Substitutions in a nanobody against translation initiation factor 2 subunit beta

The target, from Candidatus Lokiarchaeota, possibly a single domain of the protein: MSEEEYTKLLDRAFEKIPEGFHETDRWKIPTARLEFEGKNTLIVNFKEIIENLKRDDKHFIKFILQEVGTAGGIKGNKAILKGKQKLSTIDRLIKNYCEKFVICETCLKPDTVIIKEGRSHLLVCHACGTRHPVKL

The starting binder, a nanobody (VHH) of 118 residues: QVQLVEYGGGSVQAGGYLRLSCVASGSGADLFVAGWYRQAPGKERELVASIFISGRAHYADSVKGRFTISRDNAKNTVYLQMNSLKPEDTAVYYCAAVSVSDLGKVYWGQGTQVTVSS

The two are predicted to dock like this:
Amino acid sequence: MSEEEYTKLLDRAFEKIPEGFHETDRWKIPTARLEFEGKNTLIVNFKEIIENLKRDDKHFIKFILQEVGTAGGIKGNKAILKGKQKLSTIDRLIKNYCEKFVICETCLKPDTVIIKEGRSHLLVCHACGTRHPVKL
Amino acid sequence: QVQLVEYGGGSVQAGGYLRLSCVASGSGADLFVAGWYRQAPGKERELVASIFISGRAHYADSVKGRFTISRDNAKNTVYLQMNSLKPEDTAVYYCAAVSVSDLGKVYWGQGTQVTVSS
Repeated sequence: MSEEEYTKLLDRAFEKIPEGFHETDRWKIPTARLEFEGKNTLIVNFKEIIENLKRDDKHFIKFILQEVGTAGGIKGNKAILKGKQKLSTIDRLIKNYCEKFVICETCLKPDTVIIKEGRSHLLVCHACGTRHPVKL
Repeated sequence: QVQLVEYGGGSVQAGGYLRLSCVASGSGADLFVAGWYRQAPGKERELVASIFISGRAHYADSVKGRFTISRDNAKNTVYLQMNSLKPEDTAVYYCAAVSVSDLGKVYWGQGTQVTVSS
């Protein structure tokens, strides 16, 4: 791949970033709001968390469910998890998600996207150009 | 907002060791991620190591096995233990960090000199 073609691919990836990414959305890590429904836990602000993270909702919920070790899924604007979960646990996992899939470990900036390259996915930092393989 | 101050720089002979500290203070001193960077004369600034609030760390290839980054969240302090120092490690070392309260802003310290003589 030529340098010119590589630069074009980066420019196209950057153009797909939501418009608010580069300014006033420099933002704190979202925190969850929980409600309980019987023996289940609802993340009632799930849609807001996803919009803040600018990542795929199915990938995010899969990460949460795997780390908790429970079943659940997306329910409208909310997420449902089996069992009564602690807020501190869910908030810690949101932070862990950000460190694995949002923040560049080289330059510390959140200016990243996930792209598919062949069978692999990469976390690409638009601030420093670092490319890091990630598992979705 | 967040102020970062580095401590522990100095001069040592090759094969020696130093421990750097970076103390964060001010509102928002709860660090999500922090890193140590270095810049030698005539060179570009480069990452040495970074560490997330979880304790997950990343190292430059040139320092793996010799340097260890760690953090004490209760003291808002990040450490760099530098063992088996080489003349090539001579540089100004900078602390940088991002607060949990604003992921878009990187704070920088003033730097501390590390000199490793043959």

The site comprised a target loop around Trp27 and Ile29, a helix bearing Lys95 and Glu99, and a second loop running from Ile103 to Pro110. At the outset, the binder's CDR1 lay against Ile29 and the helix, CDR2 faced Glu99, Ile103 and Glu105, and CDR3 reached both loops. The binder's framework residues Tyr37 and Leu47 met the target's Thr106. Numbering is sequential along each chain rather than by an antibody scheme, and all substitutions were in the binder.

Every structure and every change in binding described here was computed, and none was measured.

1. With Leu103→Trp in CDR3, predicted affinity for the target decreased. The leucine had rested against the target's Trp27, Ile29 and Ile103 while its backbone hydrogen-bonded to that of Trp27. Tryptophan kept the side-chain contacts and added Lys28, but the backbone bond disappeared and the binder shifted, its His58 gaining a hydrogen bond to the target's Glu105. The larger ring probably could not fit without disturbing the backbone pairing. The starting binder remained the working design.

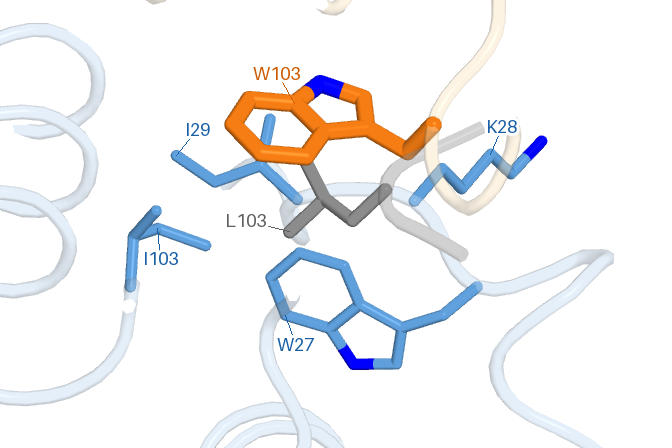
Leu103→Trp beside the target's Trp27, Lys28, Ile29 and Ile103, with the old side chain gray, the new one orange and target residues blue. Here and below, any dashes link polar atoms that lie close in one sampled model; some don't hold up in repeat predictions, and the text doesn't count them.

2. Carrying Leu103→Gly, the modelled complex appeared far less stable than that of the working design, and no reliable binding arrangement emerged. Glycine offered no side chain to cover the target's Trp27, Ile29 and Ile103, and it may also have loosened CDR3. Together with the tryptophan result, this suggested a need for a nonpolar group of moderate size. Leucine was retained.

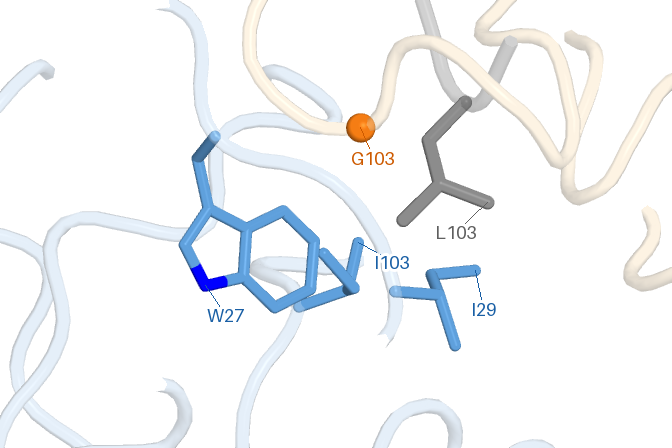
Leu103→Gly with the target's Trp27, Ile29 and Ile103.

3. All told, the Phe52→Asn variant was predicted to bind much more weakly, and its position on the target was uncertain. The CDR2 phenylalanine had lain across the target's Glu99, Ile103 and Glu105. An aromatic ring can cover both an isoleucine and the carbon stems of glutamates, which a small polar amide presumably could not do. The substitution was dropped.

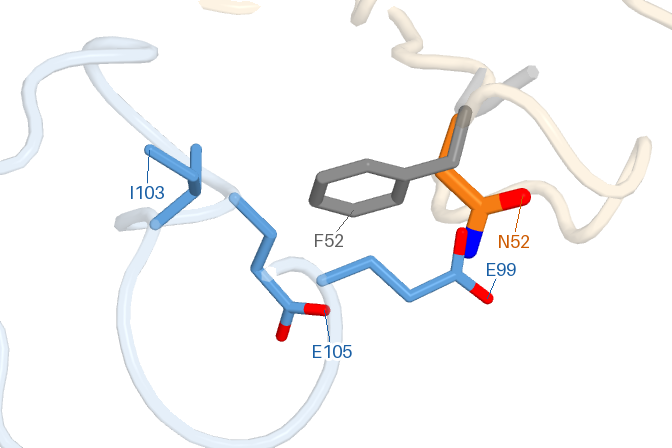
Phe52→Asn, laid onto the earlier design's pose, with the target's Glu99, Ile103 and Glu105.

4. The binder with Phe32→Tyr/Leu103→Lys was expected to bind far less avidly than the working design, and could not be placed with confidence. Phe32 in CDR1 had contacted the target's Ile29, Cys98, Glu99 and Ile103, sharing both isoleucines with the binder's Leu103. The pair brought a hydroxyl and a positive charge to this largely nonpolar patch. Either might have been costly to bury, and neither was kept.

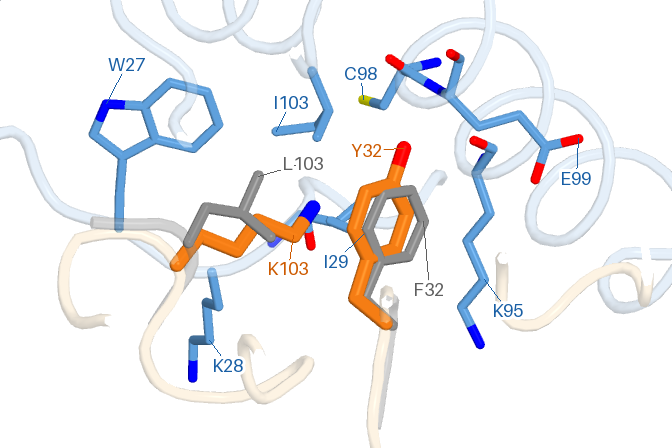
Phe32→Tyr/Leu103→Lys, laid onto the earlier design's pose, near the target's Trp27, Ile29, Cys98 and Ile103.

5. With Ser54→Thr/Ala97→Asp in place, computed binding was much worse and no dependable pose was found. Ser54 in CDR2 had hydrogen-bonded to the target's Glu99, while Ala97 at the base of CDR3 had only grazed the target's Leu108. Threonine preserved the hydroxyl, so a charge at the sheltered alanine position was perhaps the likelier difficulty, but the two effects were not separated. Both substitutions were discarded.

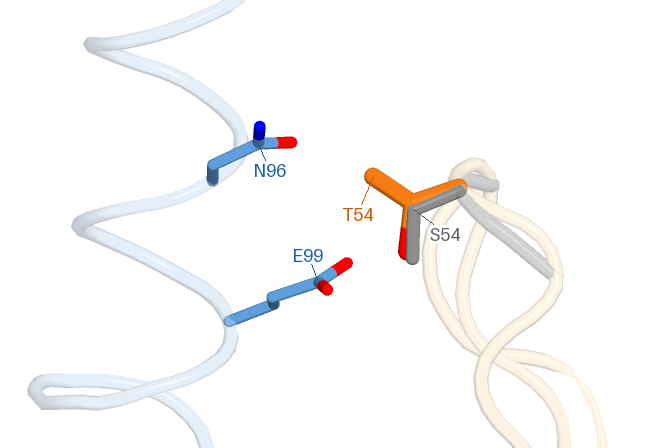
Ser54→Thr, laid onto the earlier design's pose, with the target's Asn96 and Glu99.

6. As for Phe32→Leu/Asp102→Asn, the binder ended up with better predicted binding. Leu32 held the target's Ile29 and Ile103 but gave up Cys98 and Glu99. In CDR3, where Asp102 had scarcely reached the target's Arg26 and Trp27, asparagine lay against Arg26 and hydrogen-bonded to the Trp27 backbone. The binder's Val100 also gained packing and a backbone hydrogen bond with Ile29, although its Leu103 lost the target's Ile103. CDR3 seemed better seated along the loop, but neither substitution could be credited alone. The pair entered the working design.

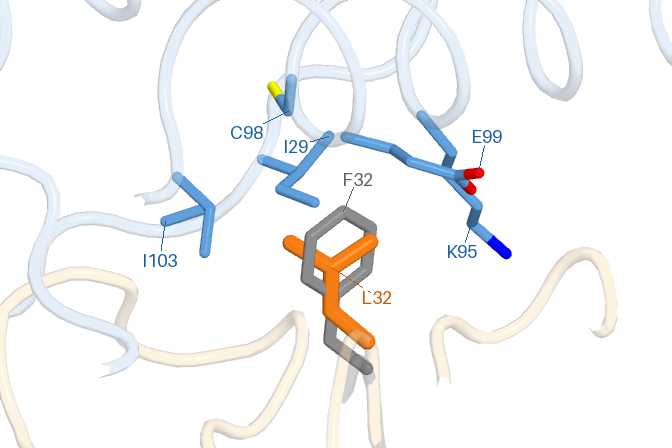
Phe32→Leu among the target's Ile29, Lys95, Cys98, Glu99 and Ile103.

7. Following Ile53→Asp in CDR2, predicted affinity increased. The isoleucine had made only glancing contact with the target's Glu99. Aspartate lay against the target's Lys95, formed a salt bridge with it, and hydrogen-bonded through its own backbone to Glu99. Elsewhere in the binder, Asp30 gave up its bridge to Lys95, Val106 left the target's Leu108, and Leu32 gained contact with Glu99. The new charge pair apparently outweighed these losses and the nearby like charge of Glu99. Asp53 was carried forward.

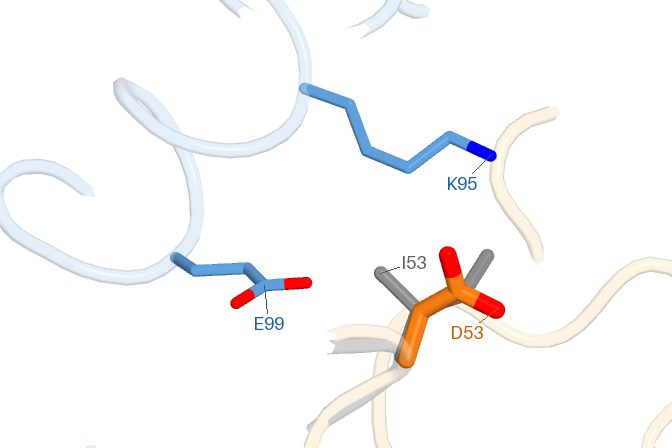
Ile53→Asp with the target's Lys95 and Glu99, the old binder laid onto the new pose.

8. Carrying Asp53→Lys/Val100→Pro, the modelled complex appeared far less stable. Lys53 lost the salt bridge to the target's Lys95 and merely brushed Glu99. Pro100 in CDR3 preserved the backbone hydrogen bond with the target's Ile29, but its side-chain contact moved from Ile29 to Lys95, and the binder shifted. Reversing the charge beside a lysine was a plausible cause, though proline may have contributed. The working design was unchanged.

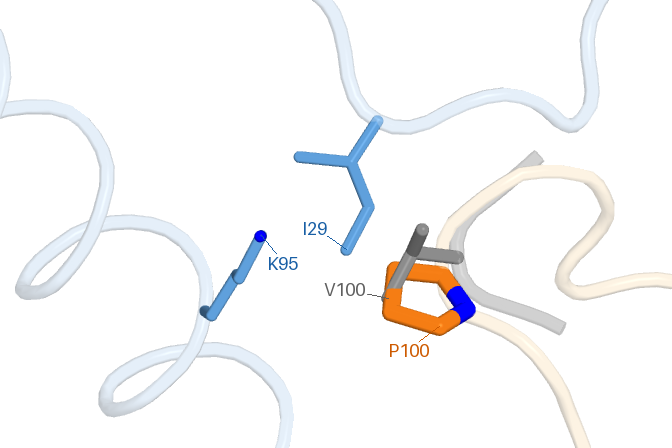
Val100→Pro with the target's Ile29 and Lys95.

9. Overall, the Val100→Phe/Gly104→Val variant was predicted to bind more strongly. Phe100 gave up the backbone bond to the target's Ile29 but spanned both Ile29 and Lys95. Gly104, also in CDR3, had lain at the fringe of the target's Trp27 and Pro110, whereas valine settled against its Phe21. The binder's Val106 gained contact with Lys109, while Leu32 lost Lys95 and Tyr37 lost Leu108. Broader nonpolar coverage probably explained the gain, although each substitution's share was unknown. Both joined the working design.

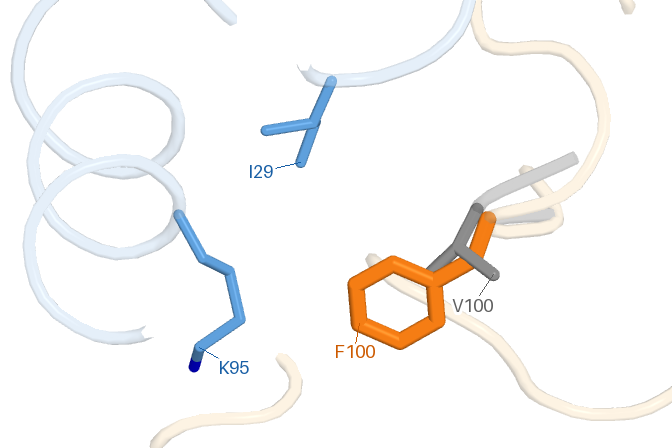
Val100→Phe with the target's Ile29 and Lys95, the old binder laid onto the new pose.

10. The binder with Phe100→Pro was expected to bind less avidly than the working design. Proline touched the target's Ile29 and restored the backbone hydrogen bond to it, but did not reach Lys95. The binder's Leu32, Tyr37 and Leu103 picked up contacts with the target's Lys95, Leu108 and Pro110, respectively. These evidently did not compensate, which suggested that the broad aromatic face was worth more here than the backbone bond. Phe100 stayed.

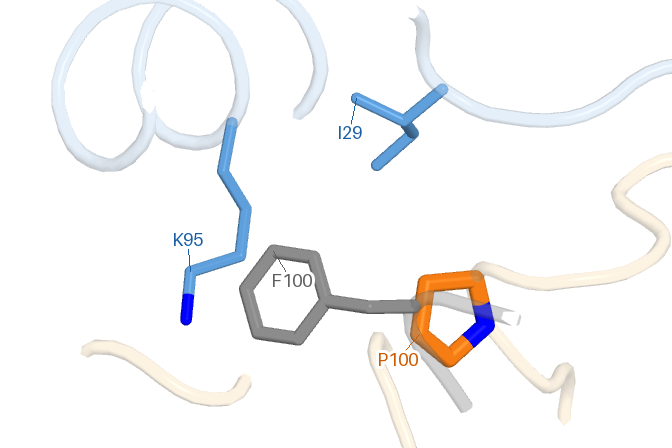
Phe100→Pro with the target's Ile29 and Lys95.

11. With Asp53→Glu in place, computed binding was about the same. Glutamate made the same salt bridge to the target's Lys95 and likewise sat near the negative charge of Glu99. Charge seemed to matter more than reach, perhaps because a flexible lysine can meet either acid. Aspartate remained in the working design.

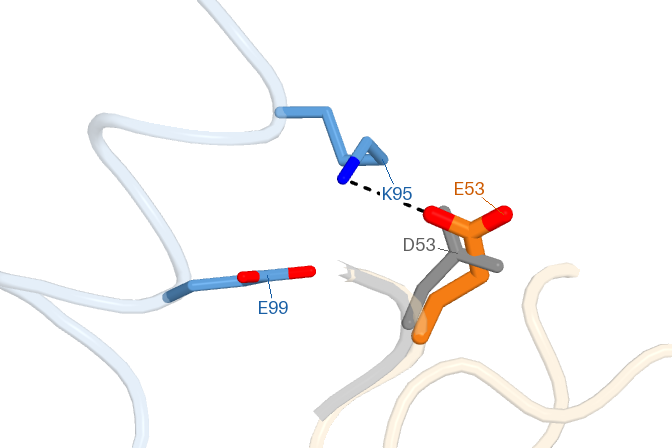
Asp53→Glu with the target's Lys95 and Glu99.

12. As for Leu32→Arg/Leu103→Phe, predicted binding ended up far worse, with no trustworthy model of the complex. Leu32 had lain against the target's Ile29, Glu99 and Ile103, and the binder's Leu103 against Trp27 and Ile29. Arginine might have paired with Glu99, but it also brought charge to the two isoleucines, while phenylalanine added bulk where tryptophan had fared poorly. Either could have been responsible, and both leucines were kept.

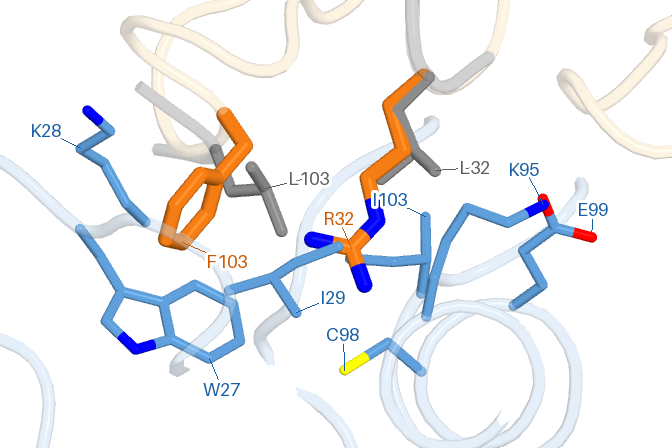
Leu32→Arg/Leu103→Phe, laid onto the earlier design's pose, near the target's Trp27, Ile29, Glu99 and Ile103.

13. Following Leu32→Asp/Arg56→Tyr, predicted affinity fell steeply and the binder found no convincing placement. Aspartate put an acid where leucine had met the target's Ile29, Ile103 and the already acidic Glu99. Tyrosine removed the charge with which Arg56 in CDR2 had formed a salt bridge to the target's Glu105. Both were plausible liabilities, and the pair was set aside.

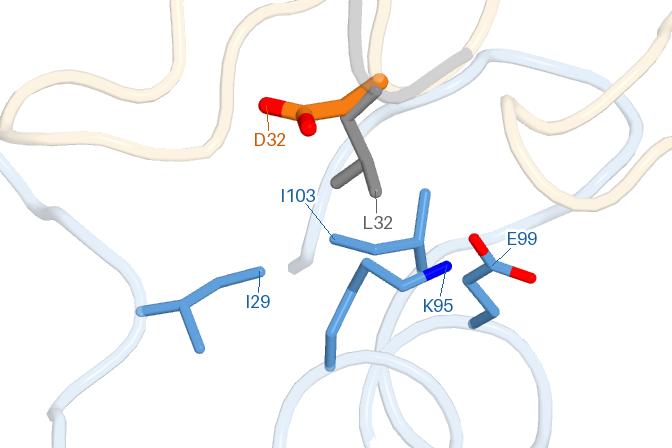
Leu32→Asp, laid onto the earlier design's pose, with the target's Ile29, Lys95, Glu99 and Ile103.

14. Carrying Phe52→Glu/Arg56→Leu, the modelled complex appeared much less stable, and its geometry was uncertain. Glutamate replaced a ring that had covered the target's Ile103 between Glu99 and Glu105, and leucine could not reproduce the arginine's bridge to Glu105. The pair made CDR2 more negative opposite an acidic surface, so repulsion and lost packing probably acted together. Neither was adopted.

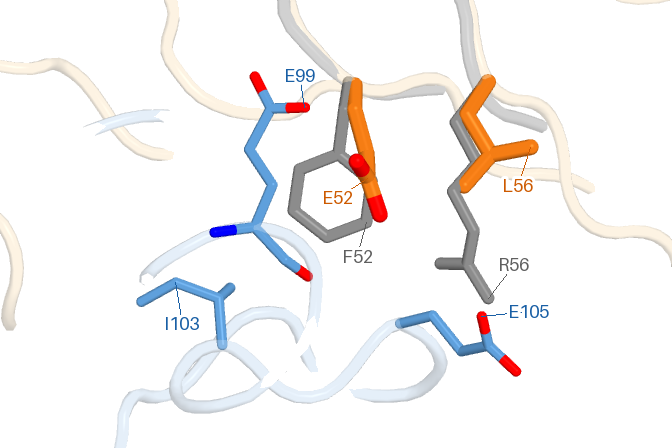
Phe52→Glu/Arg56→Leu, laid onto the earlier design's pose, with the target's Glu99, Ile103 and Glu105.

15. Taken together, Phe100→Gly/Leu103→Arg gave a variant predicted to bind far more weakly. Glycine made no lasting contact where phenylalanine had covered the target's Ile29 and Lys95. Arg103 lay against the target's Arg26 instead of Trp27 and Ile29. The backbone pairing with Trp27 passed to the binder's Val104, and Asn102 lost its hold on Arg26 and Trp27. CDR3 appeared to have slipped along the loop once both nonpolar anchors were gone. The working design stood.

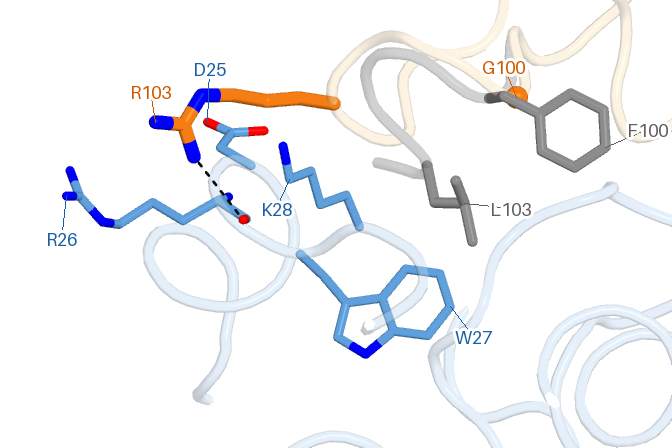
Phe100→Gly/Leu103→Arg near the target's Asp25, Arg26, Trp27 and Lys28, the old binder laid onto the new pose.

16. The binder with Phe52→Arg/Asn102→His was expected to bind much less avidly, and its pose was left unresolved. Arginine might have complemented the target's Glu99 and Glu105, but was probably a poor cover for Ile103 between them. Histidine replaced the amide that had touched the target's Arg26 and bonded to the Trp27 backbone. The loss resembled those with other polar residues at position 52, although histidine could have shared the blame. The pair was not retained.

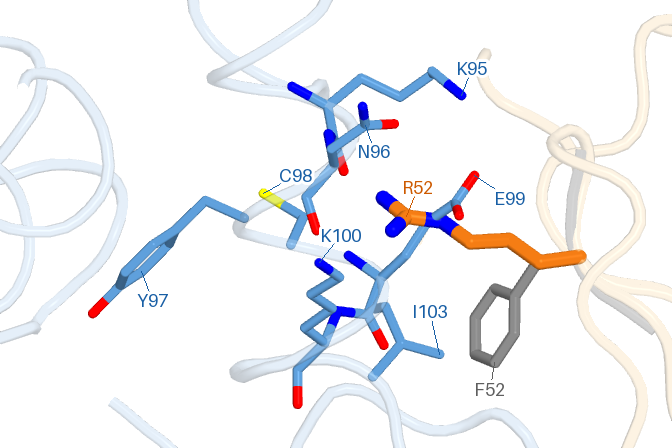
Phe52→Arg, laid onto the earlier design's pose, near the target's Lys95, Glu99 and Ile103.

17. With Asp53→Ile restoring the original residue, computed binding was far worse. Isoleucine touched the target's Lys95 and Glu99 but offered no charge, and the salt bridge to Lys95 reverted to the binder's Asp30. The pose shifted: Leu32 lost the target's Ile29, Val33 lost Leu108, and Tyr37 traded its hydrogen bond to the Thr106 backbone for one to Asp11. An acid at position 53 therefore seemed to help orient the whole binder, and it was kept.

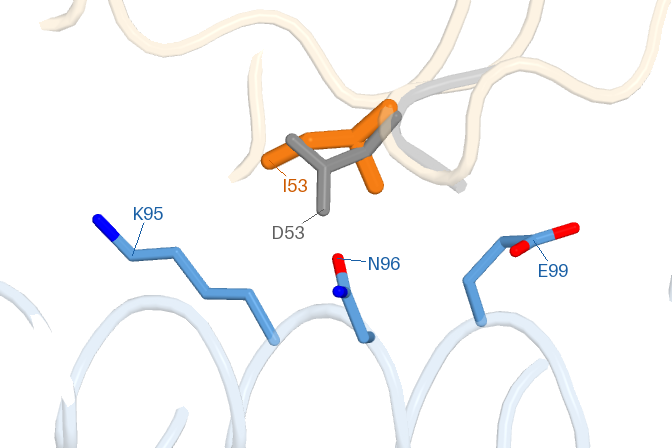
Asp53→Ile with the target's Lys95, Asn96 and Glu99.

18. As for Val106→Met in CDR3, the binder ended up with much the same predicted affinity as before. Valine had touched the target's Lys109, whereas methionine lay against Leu108, and the binder's Leu32 lost contact with Glu99. One modest contact seemed simply to have replaced another, and valine remained.

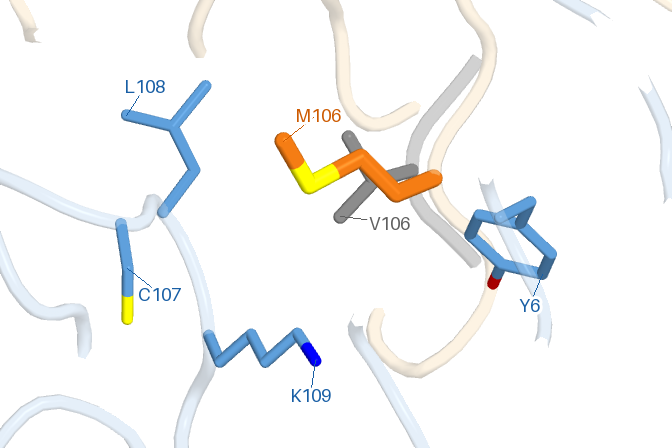
Val106→Met with the target's Tyr6, Cys107, Leu108 and Lys109.

The best design overall was the one reached at step 9, carrying Phe32→Leu/Ile53→Asp/Val100→Phe/Asp102→Asn/Gly104→Val. It was predicted to bind far better than the starting nanobody, through a confidently modelled interface.

Its sequence: QVQLVEYGGGSVQAGGYLRLSCVASGSGADLLVAGWYRQAPGKERELVASIFDSGRAHYADSVKGRFTISRDNAKNTVYLQMNSLKPEDTAVYYCAAVSFSNLVKVYWGQGTQVTVSS

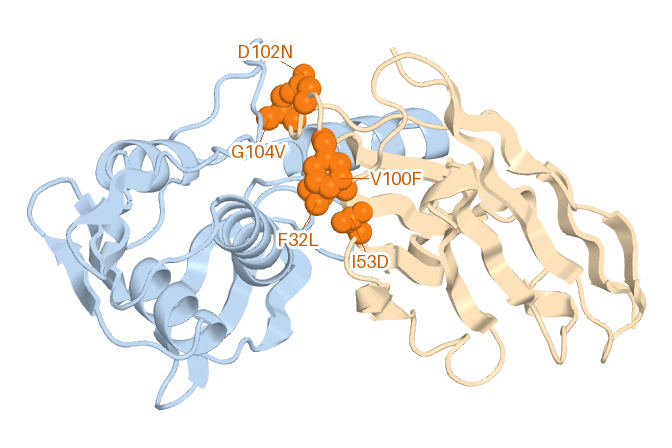
The whole final complex, with the target pale blue, the binder pale orange and the side chains that differ from the start shown as orange spheres.

The predictions favored nonpolar cover for the target's Trp27, Ile29 and Ile103, bordered by matched charges. On the binder, this meant an aromatic ring at position 52 over the target's Ile103, another at 100 across Ile29 and Lys95, and leucine at 103, with its backbone paired to Trp27. An acid at 53, aspartate or glutamate, suited the target's Lys95. Leu32, Asn102 and Val104 also belonged to the favored interface, though each arrived as part of a pair. The binder's Ser54 and Arg56 retained their bonds to the target's Glu99 and Glu105, but were never varied alone. Position 106 accepted valine or methionine.

The predictions disfavored polar or charged replacements at 52, glycine or tryptophan at 103, proline at 100, and loss of the acid at 53. Charges at 32, 97 or 103 and removal of Arg56 accompanied large predicted losses, but only in combination with other substitutions, so the case for avoiding them was less direct.